Side-chain swaps in an antibody Fv designed against a Eubacteriales recombinase family protein

Target sequence: MEGQKREWIYCAIDAPEDSGNTLKDQRQQLMDYAEQMGFEIAGSASDTGRQPFWERSGFCEFIESAKNGRTDILLLASLHCIGHTAMQLAQFQAMAGSLGIEVYSPMTGAMQFCQ

Starting Fv: VH: EVQLVESGGGLVQPGGSLRLSCAASGFTFSDYYMHWVRQAPGKGLEWVGAINVDDGKTNYADSVKGRFTISADTSKNTAYLQMNSLRAEDTAVYYCARPKGRGIGKGFGYWGQGTLVTVSS VL: DIQMTQSPSSLSASVGDRVTITCRASQVIIFLLAWYQQKPGKAPKLLIYAADILESGVPSRFSGSGSGTDFTLTISSLQPEDFATYYCQQTLIFPLTFGQGTKVEIK

The predicted pose of the binder on its target:
């Protein structure tokens, strides 16, 4: 039997406030995708603002789940939720690879990081 | 029970070659990276390199690139460290190690006992 | 490559003391840092991974903290079996690198 995949839903926008309900829309899209894929939901969190991803309180909740072995998948709408620079994305890819965490979006499925 | 057992250490002349083995048991060998870490007498730990047993990709410390080759034989559950063009500074106890998880980020939860390589005229 | 620098290189302490060892990375490693204990003639033993997760079977007097580049291993009340050398290691990206070690000796 293939192991049950547990996923963490992560939503983020760069703006300090979510005046356009973008976080709500992201969360709904990701919940629908998780149901469609049969993922077990391990948790969810969201962030606003432009802090590096490792300093964001919502992202740190995911980190705690991943550290404790309770998360196999990070589900997000796009890599813009993580960052916009090549350096930030490389740091994120290194972290995900180091922890053995798969990264998915509804538009792409499992994300491939260039190397 | 996860077990890692190194073998193949010994005395070798500078410029010589030696192959170390790490026999693994108690887990699905192809699920994990296998690492080599060395420690010169009285010195600290130095990571040597690793192989992703699943796809055969390897990574090496700069100090050994071009001279050392890591390989794995899944039929024997064994990783190998082929050391060529040996130098005196390669003298060390060589450990094999396995991470706790399938990635590298959870540290080396399992270590062999080590095998001593002495490079001396 | 990411260089790991431990401080101090050695220290002397008495049983019951609180001991603190620091480790600094030359680049951001987020939280991907492990701590090891090594006694003479033995392989290293994993104590802590991901900066603050205690390995199974490790006494609760050991703890880790930090993120980014600055990390700390703390022994809240030193016991006789804790006299050893301690190493940090970044586990973010190849090549993996260790700190130079901190020897903890009995006073």
């Amino acid at each position: 039997m293939e192991g049950q995949k547990r996923e963490w839903i992560y939503c983020a926008i760069d703006a300090p406030e979510d005046s356009g309900n973008t976080l709500k829309d992201q969360r709904q899209q990701l919940m629908d995708y998780a149901e469609q894929m049969g993922f077990e939901i391990a948790g969810s969190a969201s962030d606003t603002g432009r802090q590096p991803f490792w300093e964001r309180s919502g992202f740190c909740e995911f980190i705690e789940s991943a550290k404790n072995g309770r998360t196999d998948i990070l589900l997000l709408a796009s890599l813009h939720c993580i960052g916009h620079t090549a350096m930030q994305l490389a740091q994120f890819q290194a972290m995900a690879g180091s922890l053995g965490i798969e990264v998915y979006s509804p538009m792409t499925g499992a994300m491939q990081f260039c190397q | 029970e996860v077990q890692l057992v190194e073998s193949g250490g010994g005395l070798v002349q500078p410029g010589g070659s030696l192959r170390l083995s790490c026999a693994a048991s108690g887990f699905t060998f192809s699920d994990y990276y296998m690492h080599w870490v060395r420690q010169a007498p009285g010195k600290g730990l130095e990571w040597v390199g690793a192989i992703n047993v699943d796809d055969g990709k390897t990574n090496y410390a700069d100090s050994v690139k071009g001279r050392f080759t890591i390989s794995a034989d899944t039929s024997k559950n064994t990783a190998y460290l082929q050391m060529n063009s040996l130098r005196a500074e390669d003298t060390a106890v060589y450990y094999c190690a396995r991470p706790k998880g399938r990635g590298i980020g959870k540290g080396f939860g399992y270590w062999g006992q080590g095998t001593l390589v002495t490079v001396s005229s | 490559d990411i260089q790991m620098t431990q401080s101090p290189s050695s220290l002397s302490a008495s049983v019951g003391d609180r001991v603190t060892i620091t480790c600094r990375a030359s680049q951001v490693i987020i939280f991907l840092l492990a701590w090891y204990q090594q006694k003479p003639g033995k392989a290293p033993k994993l104590l802590i991974y991901a900066a603050d997760i205690l390995e199974s079977g490790v006494p609760s007097r050991f703890s880790g903290s930090g993120s980014g580049t600055d990390f700390t291993l703390t022994i809240s009340s030193l016991q006789p079996e804790d006299f050893a050398t301690y190493y940090c290691q970044q586990t973010l990206i190849f090549p993996l690198t260790f700190g130079q070690g901190t020897k903890v000796e009995i006073k």

Binder residues carry the prefix H: (heavy chain) or L: (light chain), and target residues have none. Numbering is sequential along each chain and follows no antibody scheme. All structures and binding outcomes here are predicted, and none is measured.

The site is a helical surface with a hydrophobic patch bordered by polar residues. In CDR-L1, L:V28, L:I30, L:F31 and L:L32 together cover F53, W54, I63, M95 and L99, while L:L92 and L:I93 of CDR-L3 meet A94. CDR-L2 surrounds K67, and CDR-H3 hydrogen-bonds to S98. Each trial modifies the parent sequence, meaning the best design up to that point.

Trial 1. H:G105L + L:D52T is predicted to lose much of the parent sequence's binding strength. In the parent, H:G105 bonds to S98 backbone to backbone, and L:D52 forms a salt bridge with K67. Leucine may crowd the close backbone approach, and threonine lacks the charge for the bridge. The variant cannot be placed reliably on the target, so both explanations are inferences. Neither swap is kept.

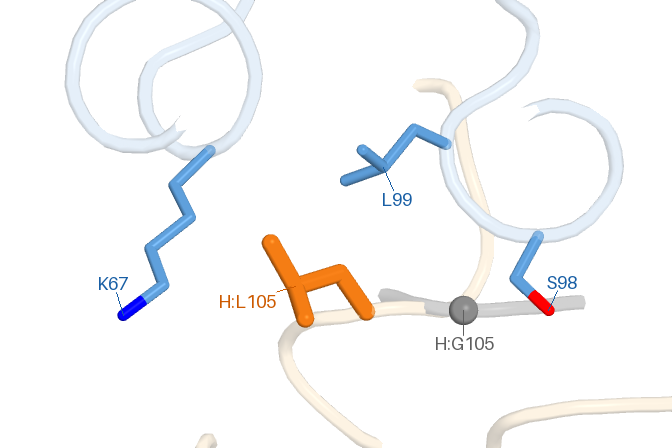
H:G105L beside target K67, S98 and L99, with the old side chain gray, the new one orange and target residues blue. Dashes in these pictures mark polar contacts in a single prediction; the text counts only contacts that most of the models share.

Trial 2. With H:G103T + H:I104V + L:L92F in place, the binder is expected to roughly match the parent. H:T103 hydrogen-bonds to the backbone of S98 and G100, which glycine only grazes, and L:F92 adds Q91 to the contacts with A94 and M95. The shorter H:V104, however, gives up isoleucine's packing and backbone bond with S98. Gains and losses may cancel, and the parent stands.

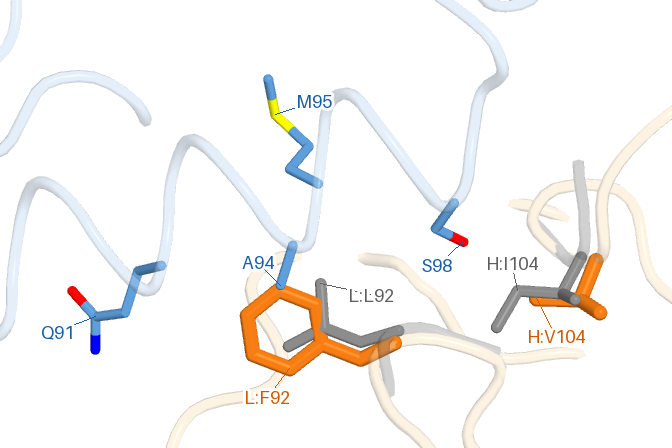
L:L92F and H:I104V with target Q91, A94, M95 and S98.

Trial 3. For L:L32N + L:D52P, the computed result is far weaker binding. L:L32 normally lies against M95, S98 and L99, a largely nonpolar setting that probably suits asparagine poorly. Proline removes the charge that pairs with K67 and may distort CDR-L2. No dependable complex emerges, the effects cannot be separated, and both swaps are dropped.

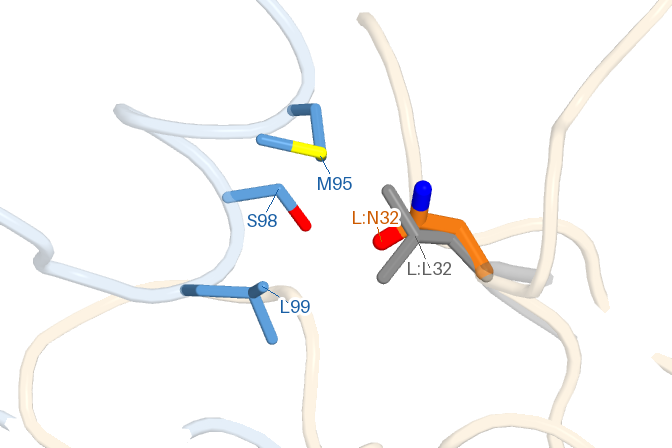
L:L32N, superposed on the parent's pose, with target M95, S98 and L99.

Trial 4. The L:A50I mutant is predicted to bind about as well as the parent. Isoleucine rests against K67 as alanine does, but this position's backbone hydrogen bond to K67 disappears, as does a bond from H:G105 to S98. The extra bulk finds no new partner and is not retained.

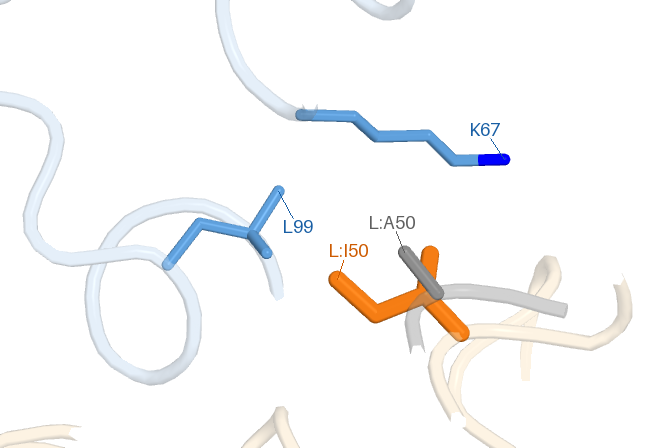
L:A50I with target K67 and L99.

Trial 5. The modelled interaction of the H:G103R + L:I53Y variant gains strength over the parent. Arginine packs against S98, where glycine makes only marginal contact. Tyrosine preserves the contact with K67 and extends to N68, adding both packing and a hydrogen bond. Elsewhere, L:Y49 bonds to the K67 backbone and the L:L92 backbone bonds to Q115. Longer side chains plausibly widen the interface, although neither swap can be credited alone. Both enter the parent sequence.

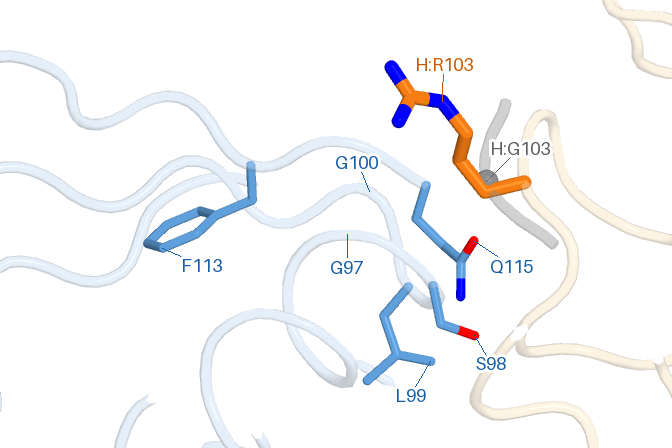
H:G103R with target G97, S98, L99, G100, F113 and Q115.

Trial 6. With H:G105N + L:F94N, the binder is predicted to underperform the parent by a wide margin. No reliable binding arrangement is found. In the parent, L:F94 only brushes Q115, whereas H:G105 bonds directly to the S98 backbone. Loss of the glycine is therefore the likelier cause, though it is not tested alone. The parent is unchanged.

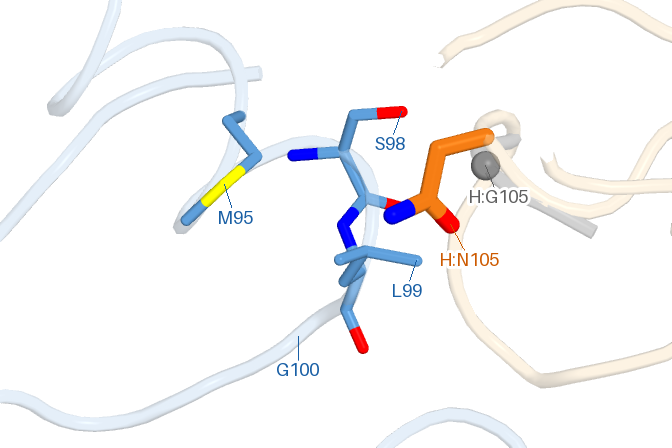
H:G105N, overlaid on the parent's pose, with target M95, S98, L99 and G100.

Trial 7. L:A50I, now in a parent carrying H:R103 and L:Y53, is computed to bind more tightly. Isoleucine again forfeits alanine's backbone bond to K67, but this time reaches L99 as well as K67. L:F31 trades K67 and L99 for W54, and L:Y49 loses its bond to K67. The contrast with trial 4 suggests that the larger hydrophobic side chain helps when its surroundings let it reach L99. The swap is carried forward.

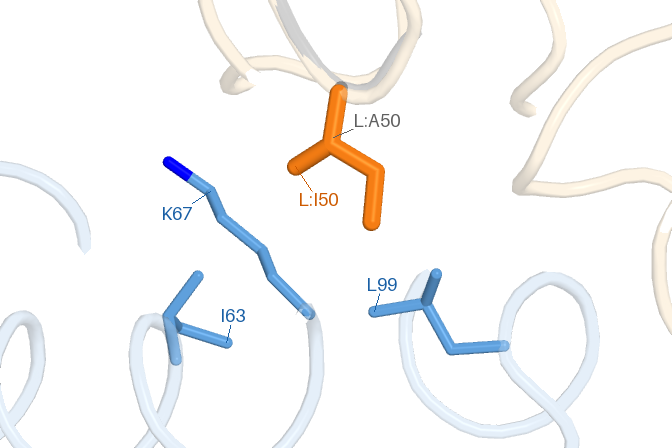
L:A50I with target I63, K67 and L99.

Trial 8. The L:Y53M mutant is expected to bind much as the parent does. Methionine stays against K67 but loses tyrosine's packing and hydrogen bond with N68, and H:R103 no longer packs against S98. The N68 contacts thus appear dispensable while this position still covers K67. The parent keeps tyrosine.

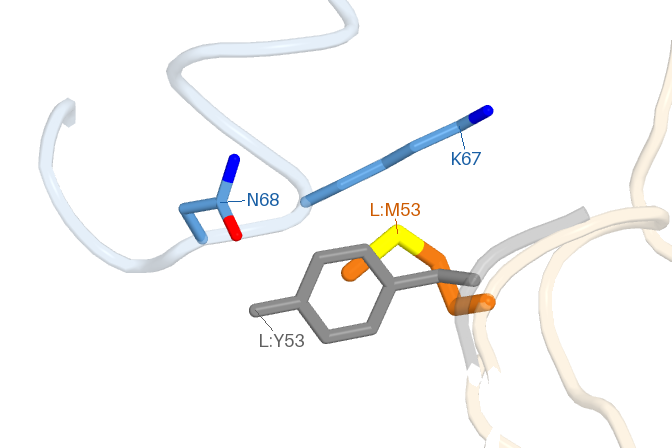
L:Y53M with target K67 and N68.

Trial 9. The H:R103T + H:I104V + L:I50A variant roughly keeps the parent's predicted strength. Threonine replaces arginine's packing against S98 and L99 with hydrogen bonds to the backbone of G97, S98 and G100, while valine largely releases S98. L:A50 loses L99 but recovers its backbone bond to K67. L:Y49 also bonds to K67 again, and L:F31 exchanges W54 for L99. The added polar contacts may offset the lost packing. No swap is adopted.

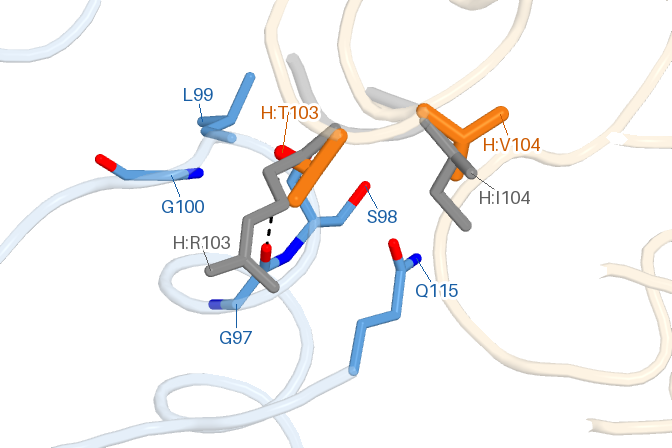
H:R103T and H:I104V with target G97, S98, L99, G100 and Q115.

Trial 10. With H:R103S + L:Y53S + L:L92N, predicted binding falls far below that of the parent. H:S103 bonds to the S98 backbone but lacks arginine's packing, and L:S53 has no stable contact with the target. L:N92 leaves A94 and M95, making only a backbone bond to Q115. The binder shifts position, probably because small polar residues cannot replace so much packing surface at once. All three swaps are discarded.

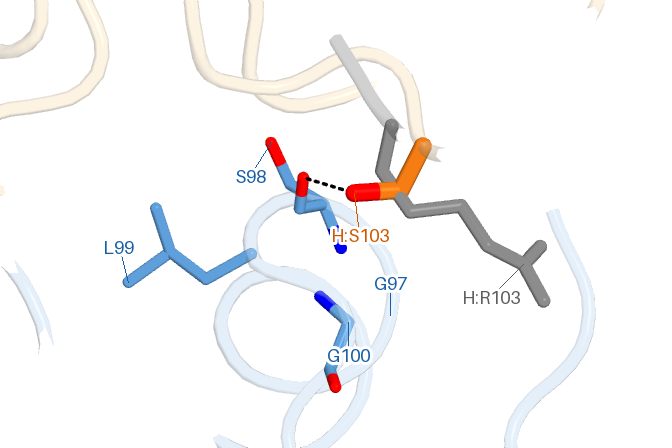
H:R103S with target G97, S98, L99 and G100.

Trial 11. L:D52Y + L:L92S gives much weaker computed binding. Tyrosine loses the K67 salt bridge and finds no lasting partner, while serine only skims A94 and S98 in place of leucine's packing against A94 and M95. H:K106 gains contact with L99, but L:Y53 loses its bond to N68. Removing the aspartate should relieve repulsion from nearby E64, yet any such benefit seems outweighed by the losses. The parent stands.

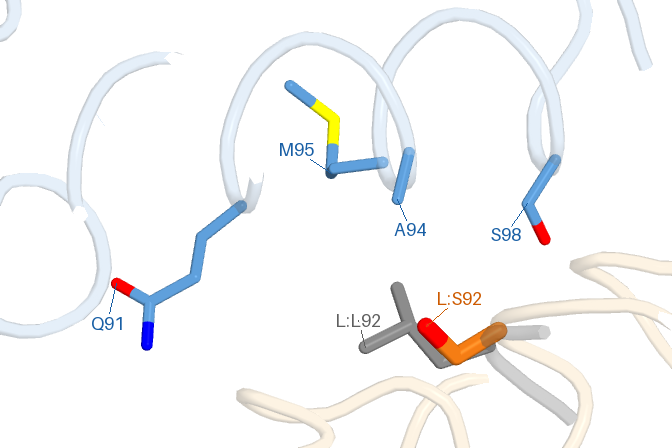
L:L92S with target Q91, A94, M95 and S98.

Trial 12. The L:Y49M + L:Y53E mutant is predicted to bind less avidly than the parent. Methionine at framework position L:49 loses a slight contact with K67. Glutamate gives up tyrosine's contacts with K67 and N68 and brings a negative charge close to E64. Lost packing and charge repulsion plausibly outweigh a new bond from H:K106 to the K67 backbone. Neither swap is kept.

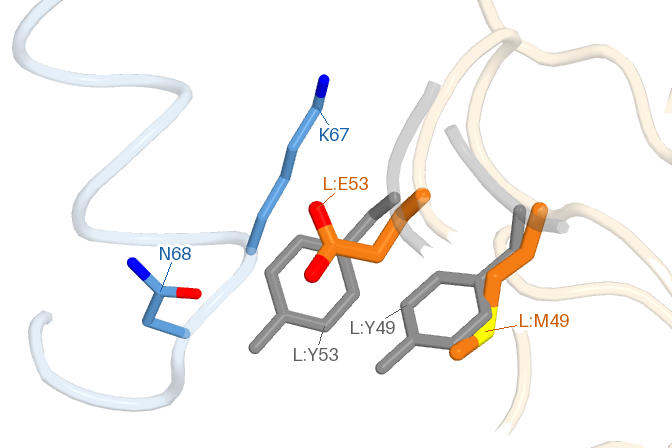
L:Y53E and L:Y49M with target K67 and N68.

Trial 13. The modelled interaction of the H:G105Y + L:Y49W variant loses a great deal of strength against the parent. It has no well-defined bound position, so its contacts are unknown. Tryptophan may crowd the region beside K67. However, leucine, asparagine and tyrosine at H:105 all accompany the same collapse, each with a different partner swap, which suggests that the approach to S98 needs glycine. The variant is dropped.

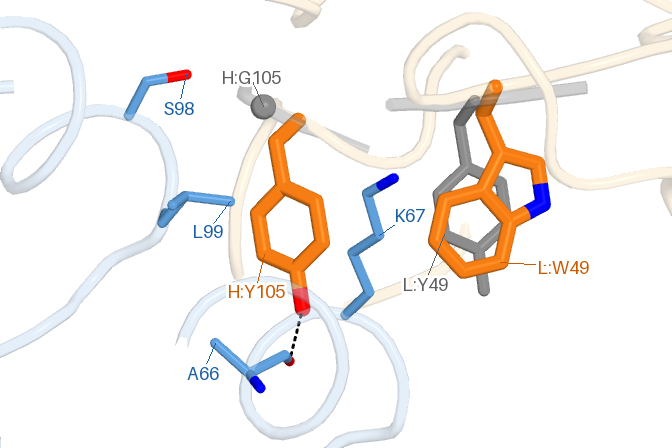
H:G105Y and L:Y49W with target A66, K67, S98 and L99.

Trial 14. With H:I104V + H:K106W + L:Y53P in place, the binder is predicted to outperform the parent. H:K106 only grazes A66 and K67, whereas tryptophan lies against K67 and L99 and hydrogen-bonds to the L99 backbone. Proline retains K67 while releasing N68, and L:I50 gains a backbone bond to K67. Valine again loosens the contact with S98. Replacing a positive charge near K67 with a broad aromatic ring is a plausible source of the gain, but it is not isolated. All three swaps are carried forward.

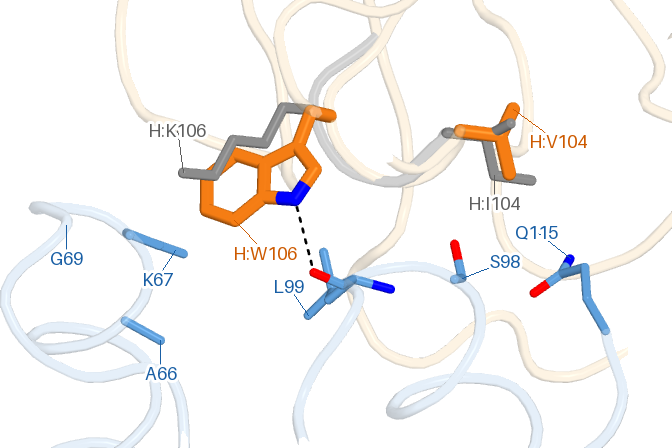
H:K106W and H:I104V with target A66, K67, G69, S98, L99 and Q115.

Trial 15. For H:V104I + L:Y49P, computed binding is weaker. Isoleucine restores packing and the backbone bond with S98, H:W106 extends to A66 and N68, and L:F31 reaches F59. However, proline loses tyrosine's light contact with K67, and neighboring L:I50 loses its hold on both K67 and L99. A framework proline may disturb the start of CDR-L2. The parent is retained.

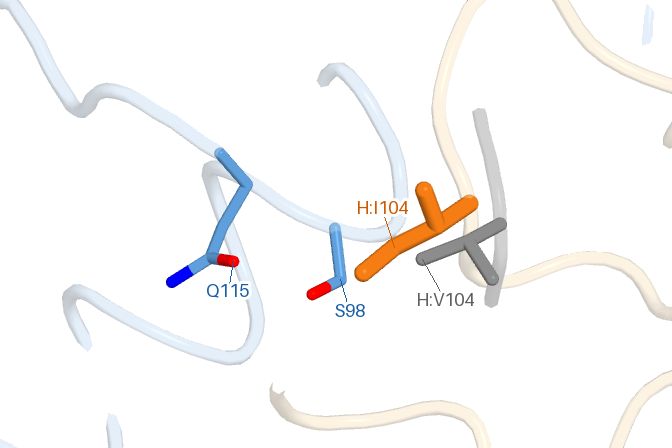
H:V104I with target S98 and Q115.

Trial 16. The H:P99S + H:V104I mutant is expected to bind more avidly than the parent. Isoleucine again recovers its packing and backbone bond with S98, although L:T91 loses its bond to S98 and L:F94 its contact with Q115. Neither proline nor serine at H:99 makes a stable target contact, so the contacts do not explain any contribution from that swap. The result also points toward L:Y49P as the liability in trial 15. Both swaps join the parent sequence.

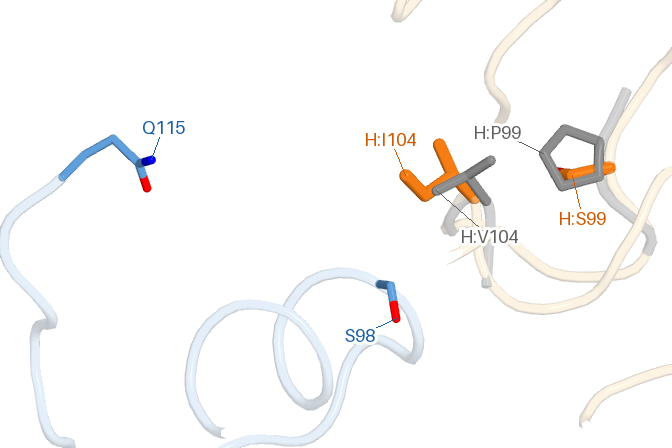
H:V104I and H:P99S with target S98 and Q115.

Trial 17. The H:I104F + H:G105L + L:F31V variant loses much of the parent's predicted binding strength. In the parent, H:I104 and H:G105 pair with the S98 backbone, and L:F31 spans W54, I63 and M95. Added bulk may obstruct the former, and valine may be too short for the latter, but there is no trustworthy complex to confirm either idea. The swaps are discarded.

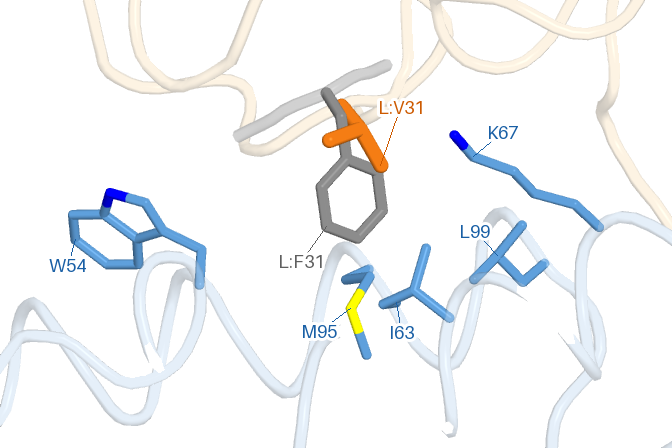
L:F31V with target W54, I63, K67, M95 and L99.

The best design overall comes from trial 16 and differs from the start by H:P99S + H:G103R + H:K106W + L:A50I + L:I53P. It is predicted to bind far better than the starting Fv, and its interface is modelled with confidence.

Final Fv: VH: EVQLVESGGGLVQPGGSLRLSCAASGFTFSDYYMHWVRQAPGKGLEWVGAINVDDGKTNYADSVKGRFTISADTSKNTAYLQMNSLRAEDTAVYYCARSKGRRIGWGFGYWGQGTLVTVSS VL: DIQMTQSPSSLSASVGDRVTITCRASQVIIFLLAWYQQKPGKAPKLLIYIADPLESGVPSRFSGSGSGTDFTLTISSLQPEDFATYYCQQTLIFPLTFGQGTKVEIK

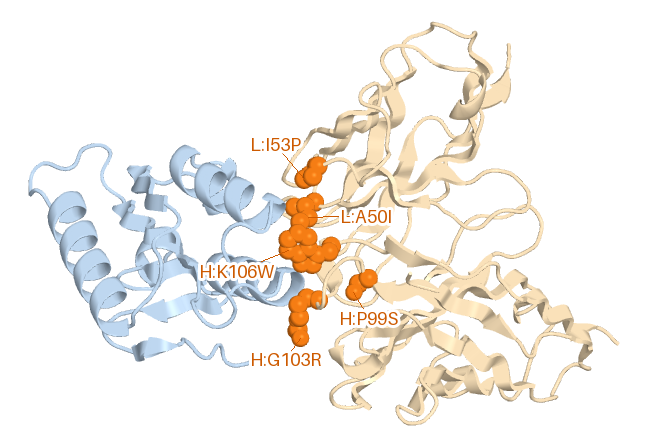
The whole final complex, with the target pale blue, the binder pale orange and side chains that differ from the start as orange spheres.

The predictions favor a binder whose CDR-H3 pairs backbone to backbone with S98, through glycine at H:105 and preferably isoleucine at H:104, although valine appears tolerated there. On one side, arginine at H:103 covers G97 to G100, with hydrogen-bonding threonine a possible alternative. On the other, tryptophan at H:106 bridges K67 and L99. Serine at H:99 accompanies these without a direct contact.

In the light chain, the predictions favor hydrophobic side chains at L:28, L:30, L:31, L:32 and L:92, covering the patch around W54, A94, M95 and L99. K67 is best served by aspartate at L:52, isoleucine at L:50 where it can also reach L99, and an uncharged packing residue at L:53, such as proline, tyrosine or methionine.

The changes to avoid, inferred from combined swaps, are larger residues at H:105, small polar residues at L:32 or L:92, loss of the L:52 salt bridge, a negative charge at L:53 near E64, and replacement of framework L:Y49.